# Shaping a nanobody against an ABM domain-containing protein

A lone tryptophan lies on a strand of this bacterial ABM domain-containing protein, in a site it shares with aspartate, glutamate and arginine side chains. A nanobody directed at that site was varied in successive rounds, each built on the best design so far.

Target sequence: MAYTYVWEYLVAPDKVGLFQRGYGPSGEWAELFRRAPGYLRTELHRDLSNPLRFLTVDYWQSRGDWEAFRARFSSEFEELDARGEKLTTRETEIGRFELAE

Starting nanobody: DVQLVESGGGLVHPGGSLRLSCAASGRTDIVHSMGWFRQAPGKDREFVAAIRLSRGTTYYADSVQGRFTISRDNDKNSVYLQMNSLKPEDTAVYYCAASLTKTPSAKQGEYDYWGRGTQVTVSS

Predicted starting complex, target first:
Amino acid sequence: MAYTYVWEYLVAPDKVGLFQRGYGPSGEWAELFRRAPGYLRTELHRDLSNPLRFLTVDYWQSRGDWEAFRARFSSEFEELDARGEKLTTRETEIGRFELAE
Amino acid sequence: DVQLVESGGGLVHPGGSLRLSCAASGRTDIVHSMGWFRQAPGKDREFVAAIRLSRGTTYYADSVQGRFTISRDNDKNSVYLQMNSLKPEDTAVYYCAASLTKTPSAKQGEYDYWGRGTQVTVSS
């Protein structure tokens, strides 16, 4: 089953450009994810009512592929997460989803 | 759901120490930060300390800075509050709280799950 998770970010006003570059489908996060089997894509969405609010949506072929990525690339993940934390004022997990058919 | 259970409260003399524990169970994988709040009789619930679980980044109320230490053990889904140099004004029910948000926060509305609390009494 395809696996998807969604995160919400409030971004510091002076960091929006850096955030969009790093969290978008061609950014550092997507580059890291592409190193793992089963990664499909990342989407970055901006709230139309709040230009500092974003959602990321990451797509994987399976939850198992995501879990394997996290086990194998934990150091790289934590390094990117630490850098990204400096760009945001709030980071919230919205949910985890499987494809409904 | 997430369930939180506090322990370690009790009676202690001024200048003493206590260590509170909070064990999380259930869907602990969705919990990204945890904190401690306290409420004295007749007063509003107030922030004490919070921790980002992924890296251990901490945040403290000014009134406890330097005396209290929050820590976590992710293998046990637990957080701890080491309380040193206790004062009578630290007397309260201490509540553990958990959030879907990674960023530690002093705002009680940012927390999605709460424990039932444990009593701490600091008395001569």

All structures and binding outcomes described here were computed, and none was measured. Numbering is sequential along each chain and follows no antibody scheme.

In the starting model, the nanobody's CDR1 loop met target Trp7, Arg63, Glu93 and Arg96. CDR2 faced an acidic patch formed by target Asp81 and Glu85, on a helix, and Glu91, on a strand. CDR3 ran along that strand from target Arg90 to Glu93.

## The strand edge and the acidic helix

In round 1, serine in place of Thr103 was predicted to preserve affinity for the target. Either side chain at this CDR3 position only grazed target Thr89, Arg90 and Glu91, so the threonine methyl group probably contributed little. The starting design was retained.

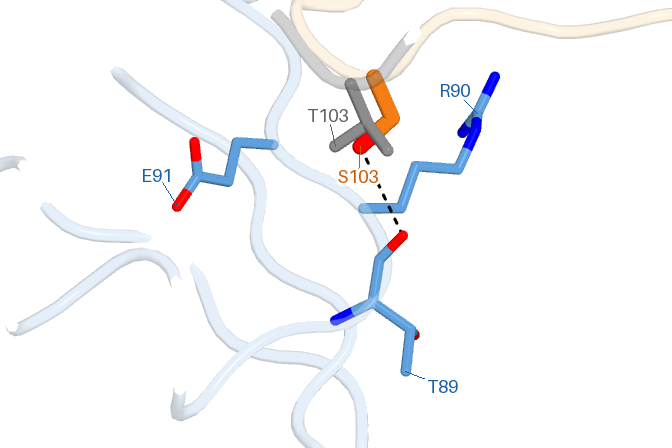
Serine in place of Thr103 beside target Thr89, Arg90 and Glu91, with the old side chain gray, the new one orange and target residues blue. Each close-up shows one of several predicted models, with close polar atoms joined by dashes; only those that persist from model to model count as bonds in the text.

In round 2, serine in place of Arg55 tightened modelled binding. The CDR2 arginine had formed salt bridges with target Asp81 and Glu85 and rested against Ala82. Serine kept the Ala82 contact and hydrogen-bonded to Glu85, while the binder's neighbouring Ser54 gained a hydrogen bond to Asp81. With binder Arg52 already pairing with those carboxylates, a small hydroxyl may have fitted better than another long cation. Ser55 was carried forward.

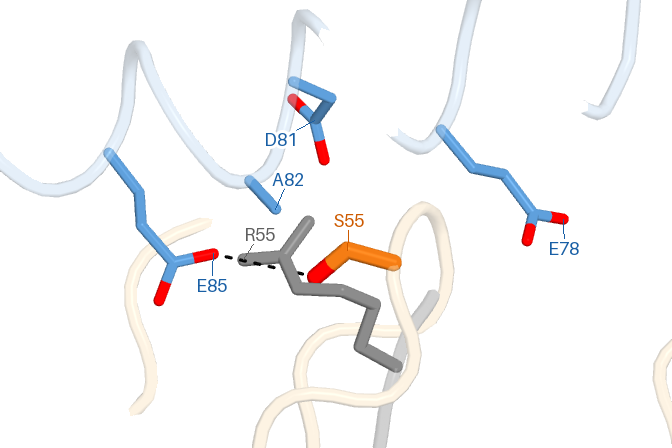
Serine in place of Arg55, with target Glu78, Asp81, Ala82 and Glu85.

Round 3 put histidine in place of Ser54 and arginine in place of Thr57, and the predicted outcome for engagement was a loss. Histidine lay against target Phe77 and Asp81 but lacked serine's hydrogen bond to Asp81. Arginine replaced threonine's hydrogen bond and packing at target Glu85 with a salt bridge, and binder Ser55 lost its bond to that glutamate. The hydroxyl network may have been worth more than the new contacts, although neither substitution was tested alone.

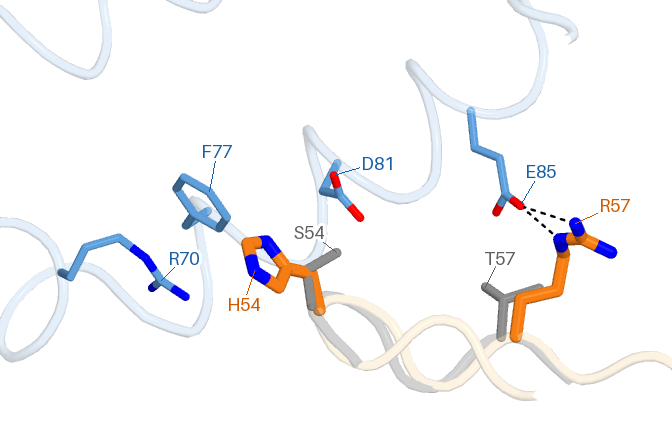
Histidine in place of Ser54 and arginine in place of Thr57, with target Arg70, Phe77, Asp81 and Glu85.

## Charged contacts across the loops

The round 4 variant, with glutamate in place of Asp29, serine in place of Arg52 and aspartate in place of Thr101, was severely impaired in predicted binding. Binder Asp29 had paired with target Arg63 and Arg96, Arg52 had bridged the acidic patch, and Thr101 had hydrogen-bonded to target Thr92. The variant could not be placed reliably, so its contacts were unknown. Removing a positive charge and adding a negative one near an acidic surface was a plausible cause.

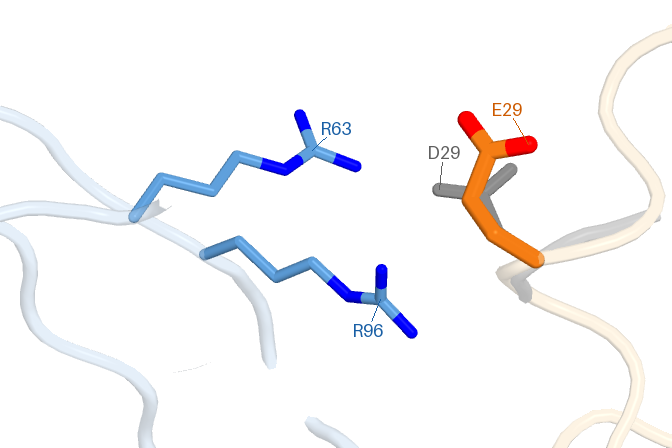
Glutamate in place of Asp29, overlaid on the earlier design's pose, with target Arg63 and Arg96.

In round 5, arginine in place of both Ser54 and Lys102 was predicted to reduce affinity greatly. The serine had bonded to target Asp81. The lysine, in CDR3, had formed a salt bridge with that same aspartate, touched target Trp7 and Glu91, and paired backbones with Glu91. No dependable arrangement emerged for the variant, and this round alone could not apportion the loss.

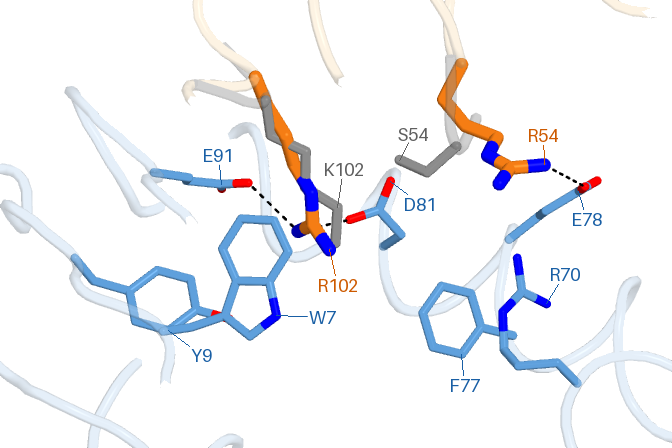
Arginine in place of Ser54 and Lys102, with target residues including Trp7, Arg70, Phe77, Asp81 and Glu91.

Introduced together in round 6, serine in place of both Thr101 and Lys102 and tyrosine in place of Thr103 sharply loosened computed binding. The original stretch had followed the target strand, with Thr101 bonding to target Thr92 and Thr103 by now bonding to the backbone of target Glu91. The variant's position was uncertain, but serine could hardly have reproduced the lysine's charge or its reach to target Trp7 and Asp81.

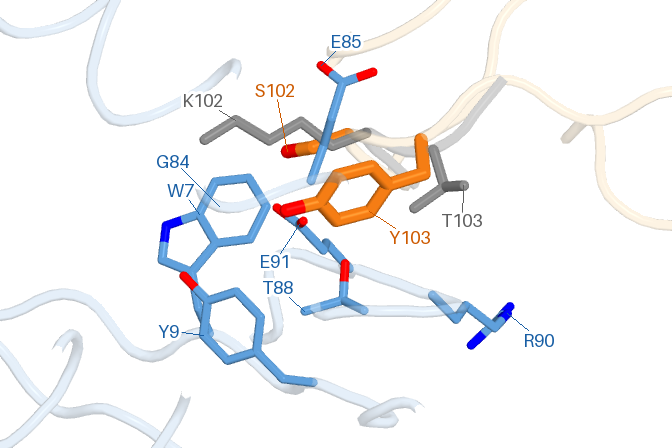
Serine in place of Lys102 and tyrosine in place of Thr103, overlaid on the earlier design's pose, with target residues including Trp7, Glu85, Arg90 and Glu91.

Round 7 combined glycine in place of Ile30, tryptophan in place of Ser54 and proline in place of Thr101, and the expected result was a large loss of binding. The isoleucine had only brushed target Glu93 and Arg96, whereas the serine and threonine had bonded to target Asp81 and Thr92, respectively. Without a trustworthy model, a loosened CDR1, a crowded helix face and a distorted CDR3 all remained possible explanations.

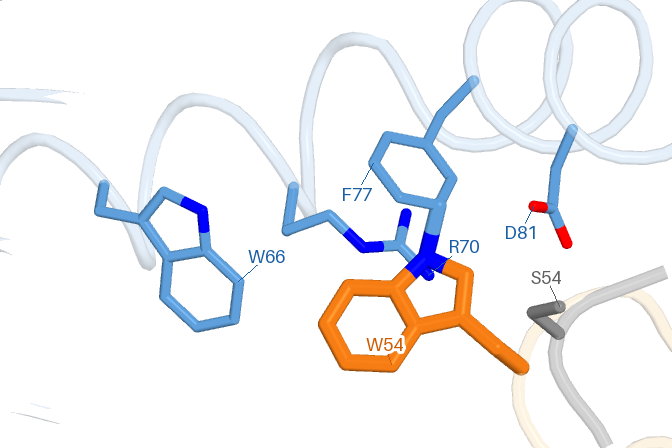
Tryptophan in place of Ser54, with target Trp66, Arg70, Phe77 and Asp81.

## The helix face and the strand backbone

With glutamine in place of Ser54 and asparagine in place of Leu100, the round 8 variant was improved in predicted binding. Glutamine gave up the hydrogen bond to target Asp81, bonded instead to Arg70, and lay against Phe77 and Asp81. Asparagine kept leucine's backbone pairing with target Glu93 and added a hydrogen bond to that residue's backbone, something a hydrocarbon side chain cannot do. Binder Lys102 ceased to pack against target Glu91. Either amide might have supplied the gain, and both were carried forward.

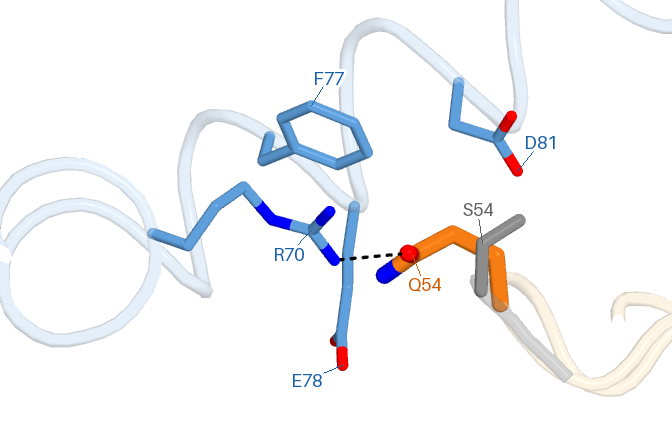
Glutamine in place of Ser54, with target Arg70, Phe77, Glu78 and Asp81.

In round 9, lysine in place of Arg52, tyrosine in place of Ser55 and serine in place of Thr57 were predicted to reduce affinity greatly compared with the best design so far. Arginine's broad guanidinium group had engaged target Asp81, Glu85 and Glu91, but lysine reached only Glu85. Tyrosine exchanged the contacts with target Ala82 and Glu85 for packing against Glu78 and Asp81 and a hydrogen bond to Asp81. Binder Ser57 made no lasting contact, and Gln54 lost its own. New contacts from binder Thr101 to target Arg90 and from Lys102 to target Glu91 apparently could not offset the disruption of CDR2.

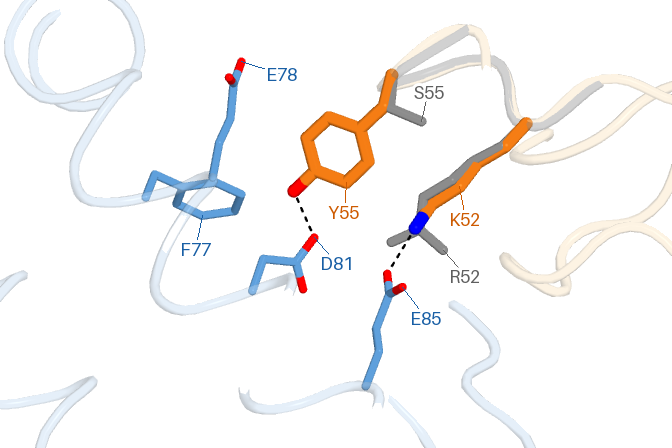
Lysine in place of Arg52 and tyrosine in place of Ser55, with the old binder overlaid on the new pose beside target Phe77, Glu78, Asp81 and Glu85.

In round 10, asparagine in place of Asp29 and tyrosine in place of both His32 and Arg52 severely loosened modelled binding. The histidine had rested against target Trp7 and Glu93 and hydrogen-bonded to the latter. No reliable complex showed whether tyrosine could do likewise. The other substitutions removed charges that had complemented the target's arginines and its acidic patch, which probably contributed.

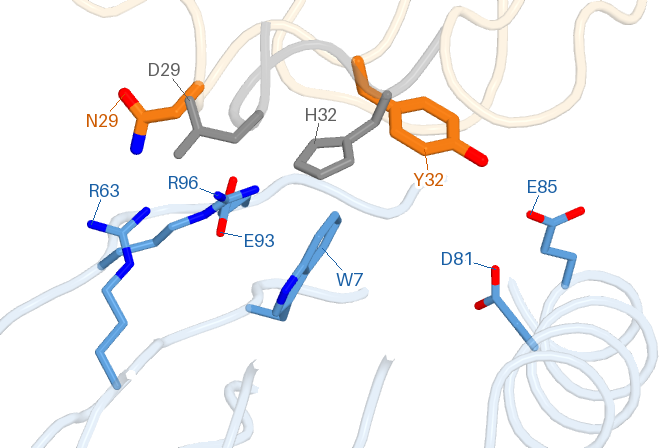
Asparagine in place of Asp29 and tyrosine in place of His32, with target residues including Trp7, Arg63, Glu93 and Arg96.

Round 11 put asparagine in place of Arg52, tyrosine in place of Thr101 and arginine in place of Thr103, and the computed outcome was a large loss of engagement. The new contacts could not be established. Short, neutral asparagine was unlikely to span the acidic patch, and bulky replacements for the threonines may have broken their bonds to target Thr92 and Glu91.

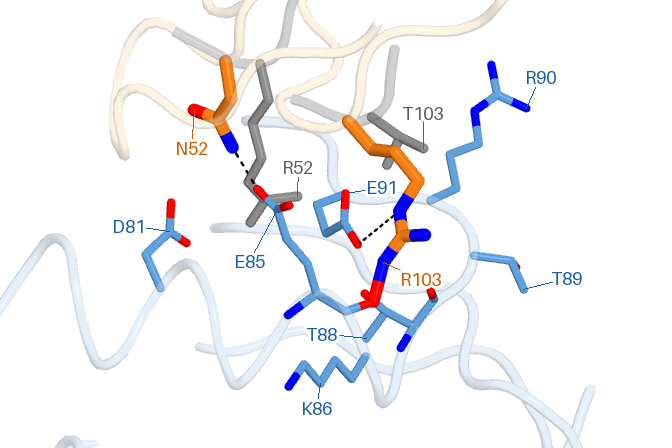
Asparagine in place of Arg52 and arginine in place of Thr103, with target residues including Asp81, Glu85, Arg90 and Glu91.

The round 12 variant, carrying only serine in place of Thr101, was impaired in predicted binding. Threonine's hydrogen bond to target Thr92 gave way to simple packing, and serine bonded to the backbone of target Glu91 instead. Binder Thr103 gained contact with target Arg90. Threonine's branching methyl group may therefore have helped aim its hydroxyl at Thr92.

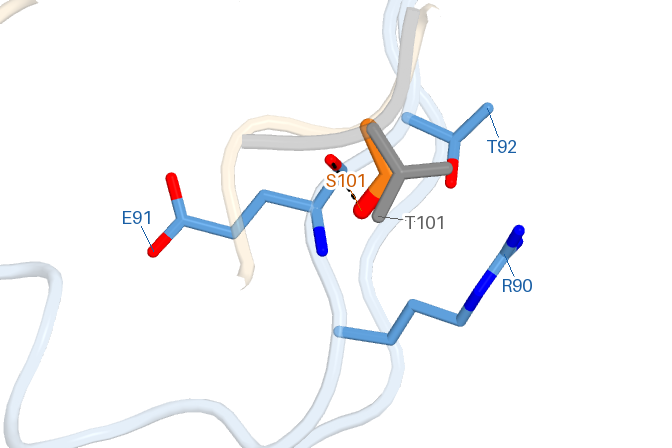
Serine in place of Thr101, with target Arg90, Glu91 and Thr92.

## Between the tryptophan and the acidic patch

In round 13, phenylalanine in place of Arg52, leucine in place of Ser55 and asparagine in place of Lys102 were predicted to reduce affinity greatly. The variant found no convincing position on the target. It lacked the cations that had paired with target Asp81 and the hydroxyl at position 55 that had bonded to Glu85. Burying carboxylates against hydrophobic groups is costly, which offered a likely explanation.

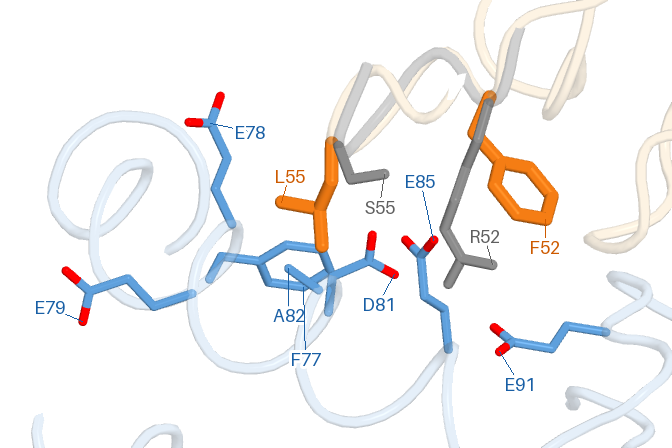
Phenylalanine in place of Arg52 and leucine in place of Ser55, overlaid on the earlier design's pose, with target residues including Asp81, Ala82, Glu85 and Glu91.

Engineered into the best design so far in round 14, serine in place of Gln54, isoleucine in place of Tyr59 and arginine in place of Lys102 tightened predicted binding. Serine surrendered glutamine's contacts and restored the hydrogen bond to target Asp81. Arginine kept lysine's contacts with target Trp7, Asp81 and the Glu91 backbone, and added a salt bridge to Glu91. Neither residue at binder position 59 touched the target steadily, while the binder's framework Arg72 gained a salt bridge to target Glu78.

All three substitutions were carried forward, and none could be credited alone. The acceptance of Arg102 did suggest that the trouble in round 5 had come from Arg54, or from having both arginines near the same aspartate.

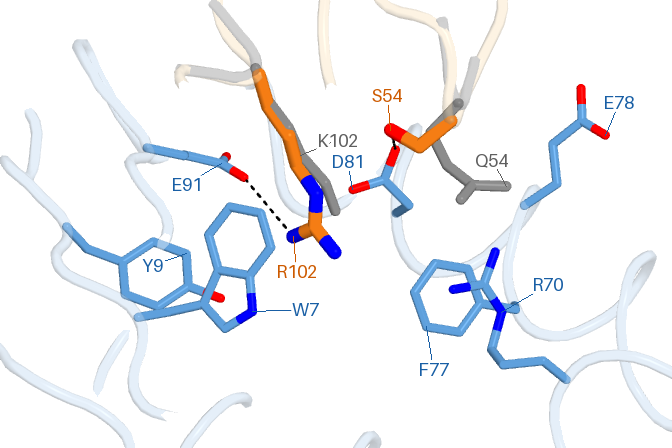
Serine in place of Gln54 and arginine in place of Lys102, with target residues including Trp7, Phe77, Asp81 and Glu91.

## The basic flank and the acidic centre

In round 15, the predicted outcome of tyrosine in place of Asp29 was essentially no change in binding. The salt bridges to target Arg63 and Arg96 disappeared, while the backbone hydrogen bond and packing with Arg96 remained. Those salt bridges may have offered little net benefit, or the ring may have compensated for them. Asp29 was retained.

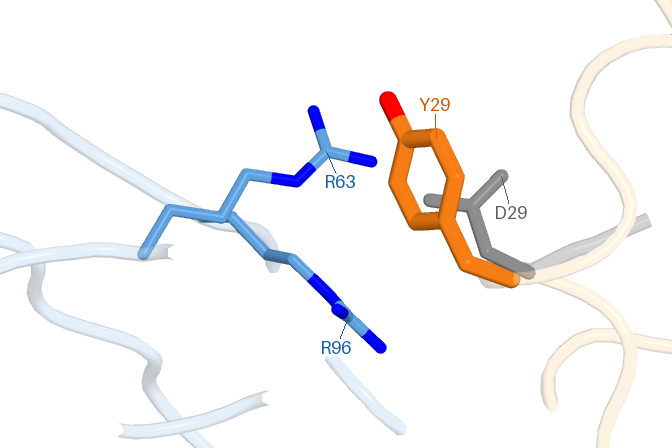
Tyrosine in place of Asp29, with target Arg63 and Arg96.

The round 16 variant, with asparagine in place of Arg52, glycine in place of Ser54 and glutamate in place of Asn100, was severely impaired in computed binding. Its placement was too uncertain to assign contacts. It had lost the side chains behind the position 52 salt bridges and the position 54 bond to target Asp81. It also set a negative charge where asparagine had bonded to target Glu93, possibly causing repulsion.

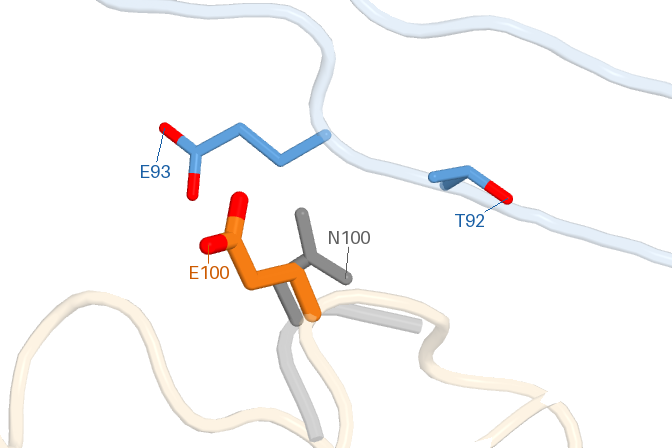
Glutamate in place of Asn100, with target Thr92 and Glu93.

## The whole interface

The best design overall came from round 14. It carried serine in place of Arg55, isoleucine in place of Tyr59, asparagine in place of Leu100 and arginine in place of Lys102. Its interface was modelled with confidence, and it was predicted to bind far better than the starting nanobody.

Final nanobody: DVQLVESGGGLVHPGGSLRLSCAASGRTDIVHSMGWFRQAPGKDREFVAAIRLSSGTTIYADSVQGRFTISRDNDKNSVYLQMNSLKPEDTAVYYCAASNTRTPSAKQGEYDYWGRGTQVTVSS

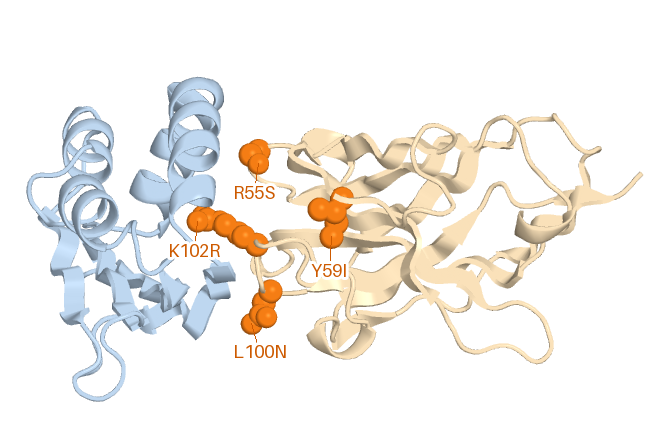
The final complex, with the target pale blue, the binder pale orange and side chains that differ from the start as orange spheres.

The predictions favored arginine at binder position 52, spanning target Asp81, Glu85 and Glu91. Every variant lacking it fared far worse, even with lysine there, although each also carried other substitutions. They likewise favored a long cation at position 102, lying against target Trp7 and reaching Asp81, with arginine in the best design.

Around these charges, the models preferred modest polar side chains on the binder: serine or glutamine at 54, serine at 55 and threonine at 57 against the helix, and asparagine at 100 and threonine at 101 along the strand. Position 29 tolerated tyrosine and position 103 tolerated serine. The predictions argued against trimming Thr101 to serine, and against combinations that removed the central cations or crowded the helix with aromatic, hydrophobic or additional arginine side chains.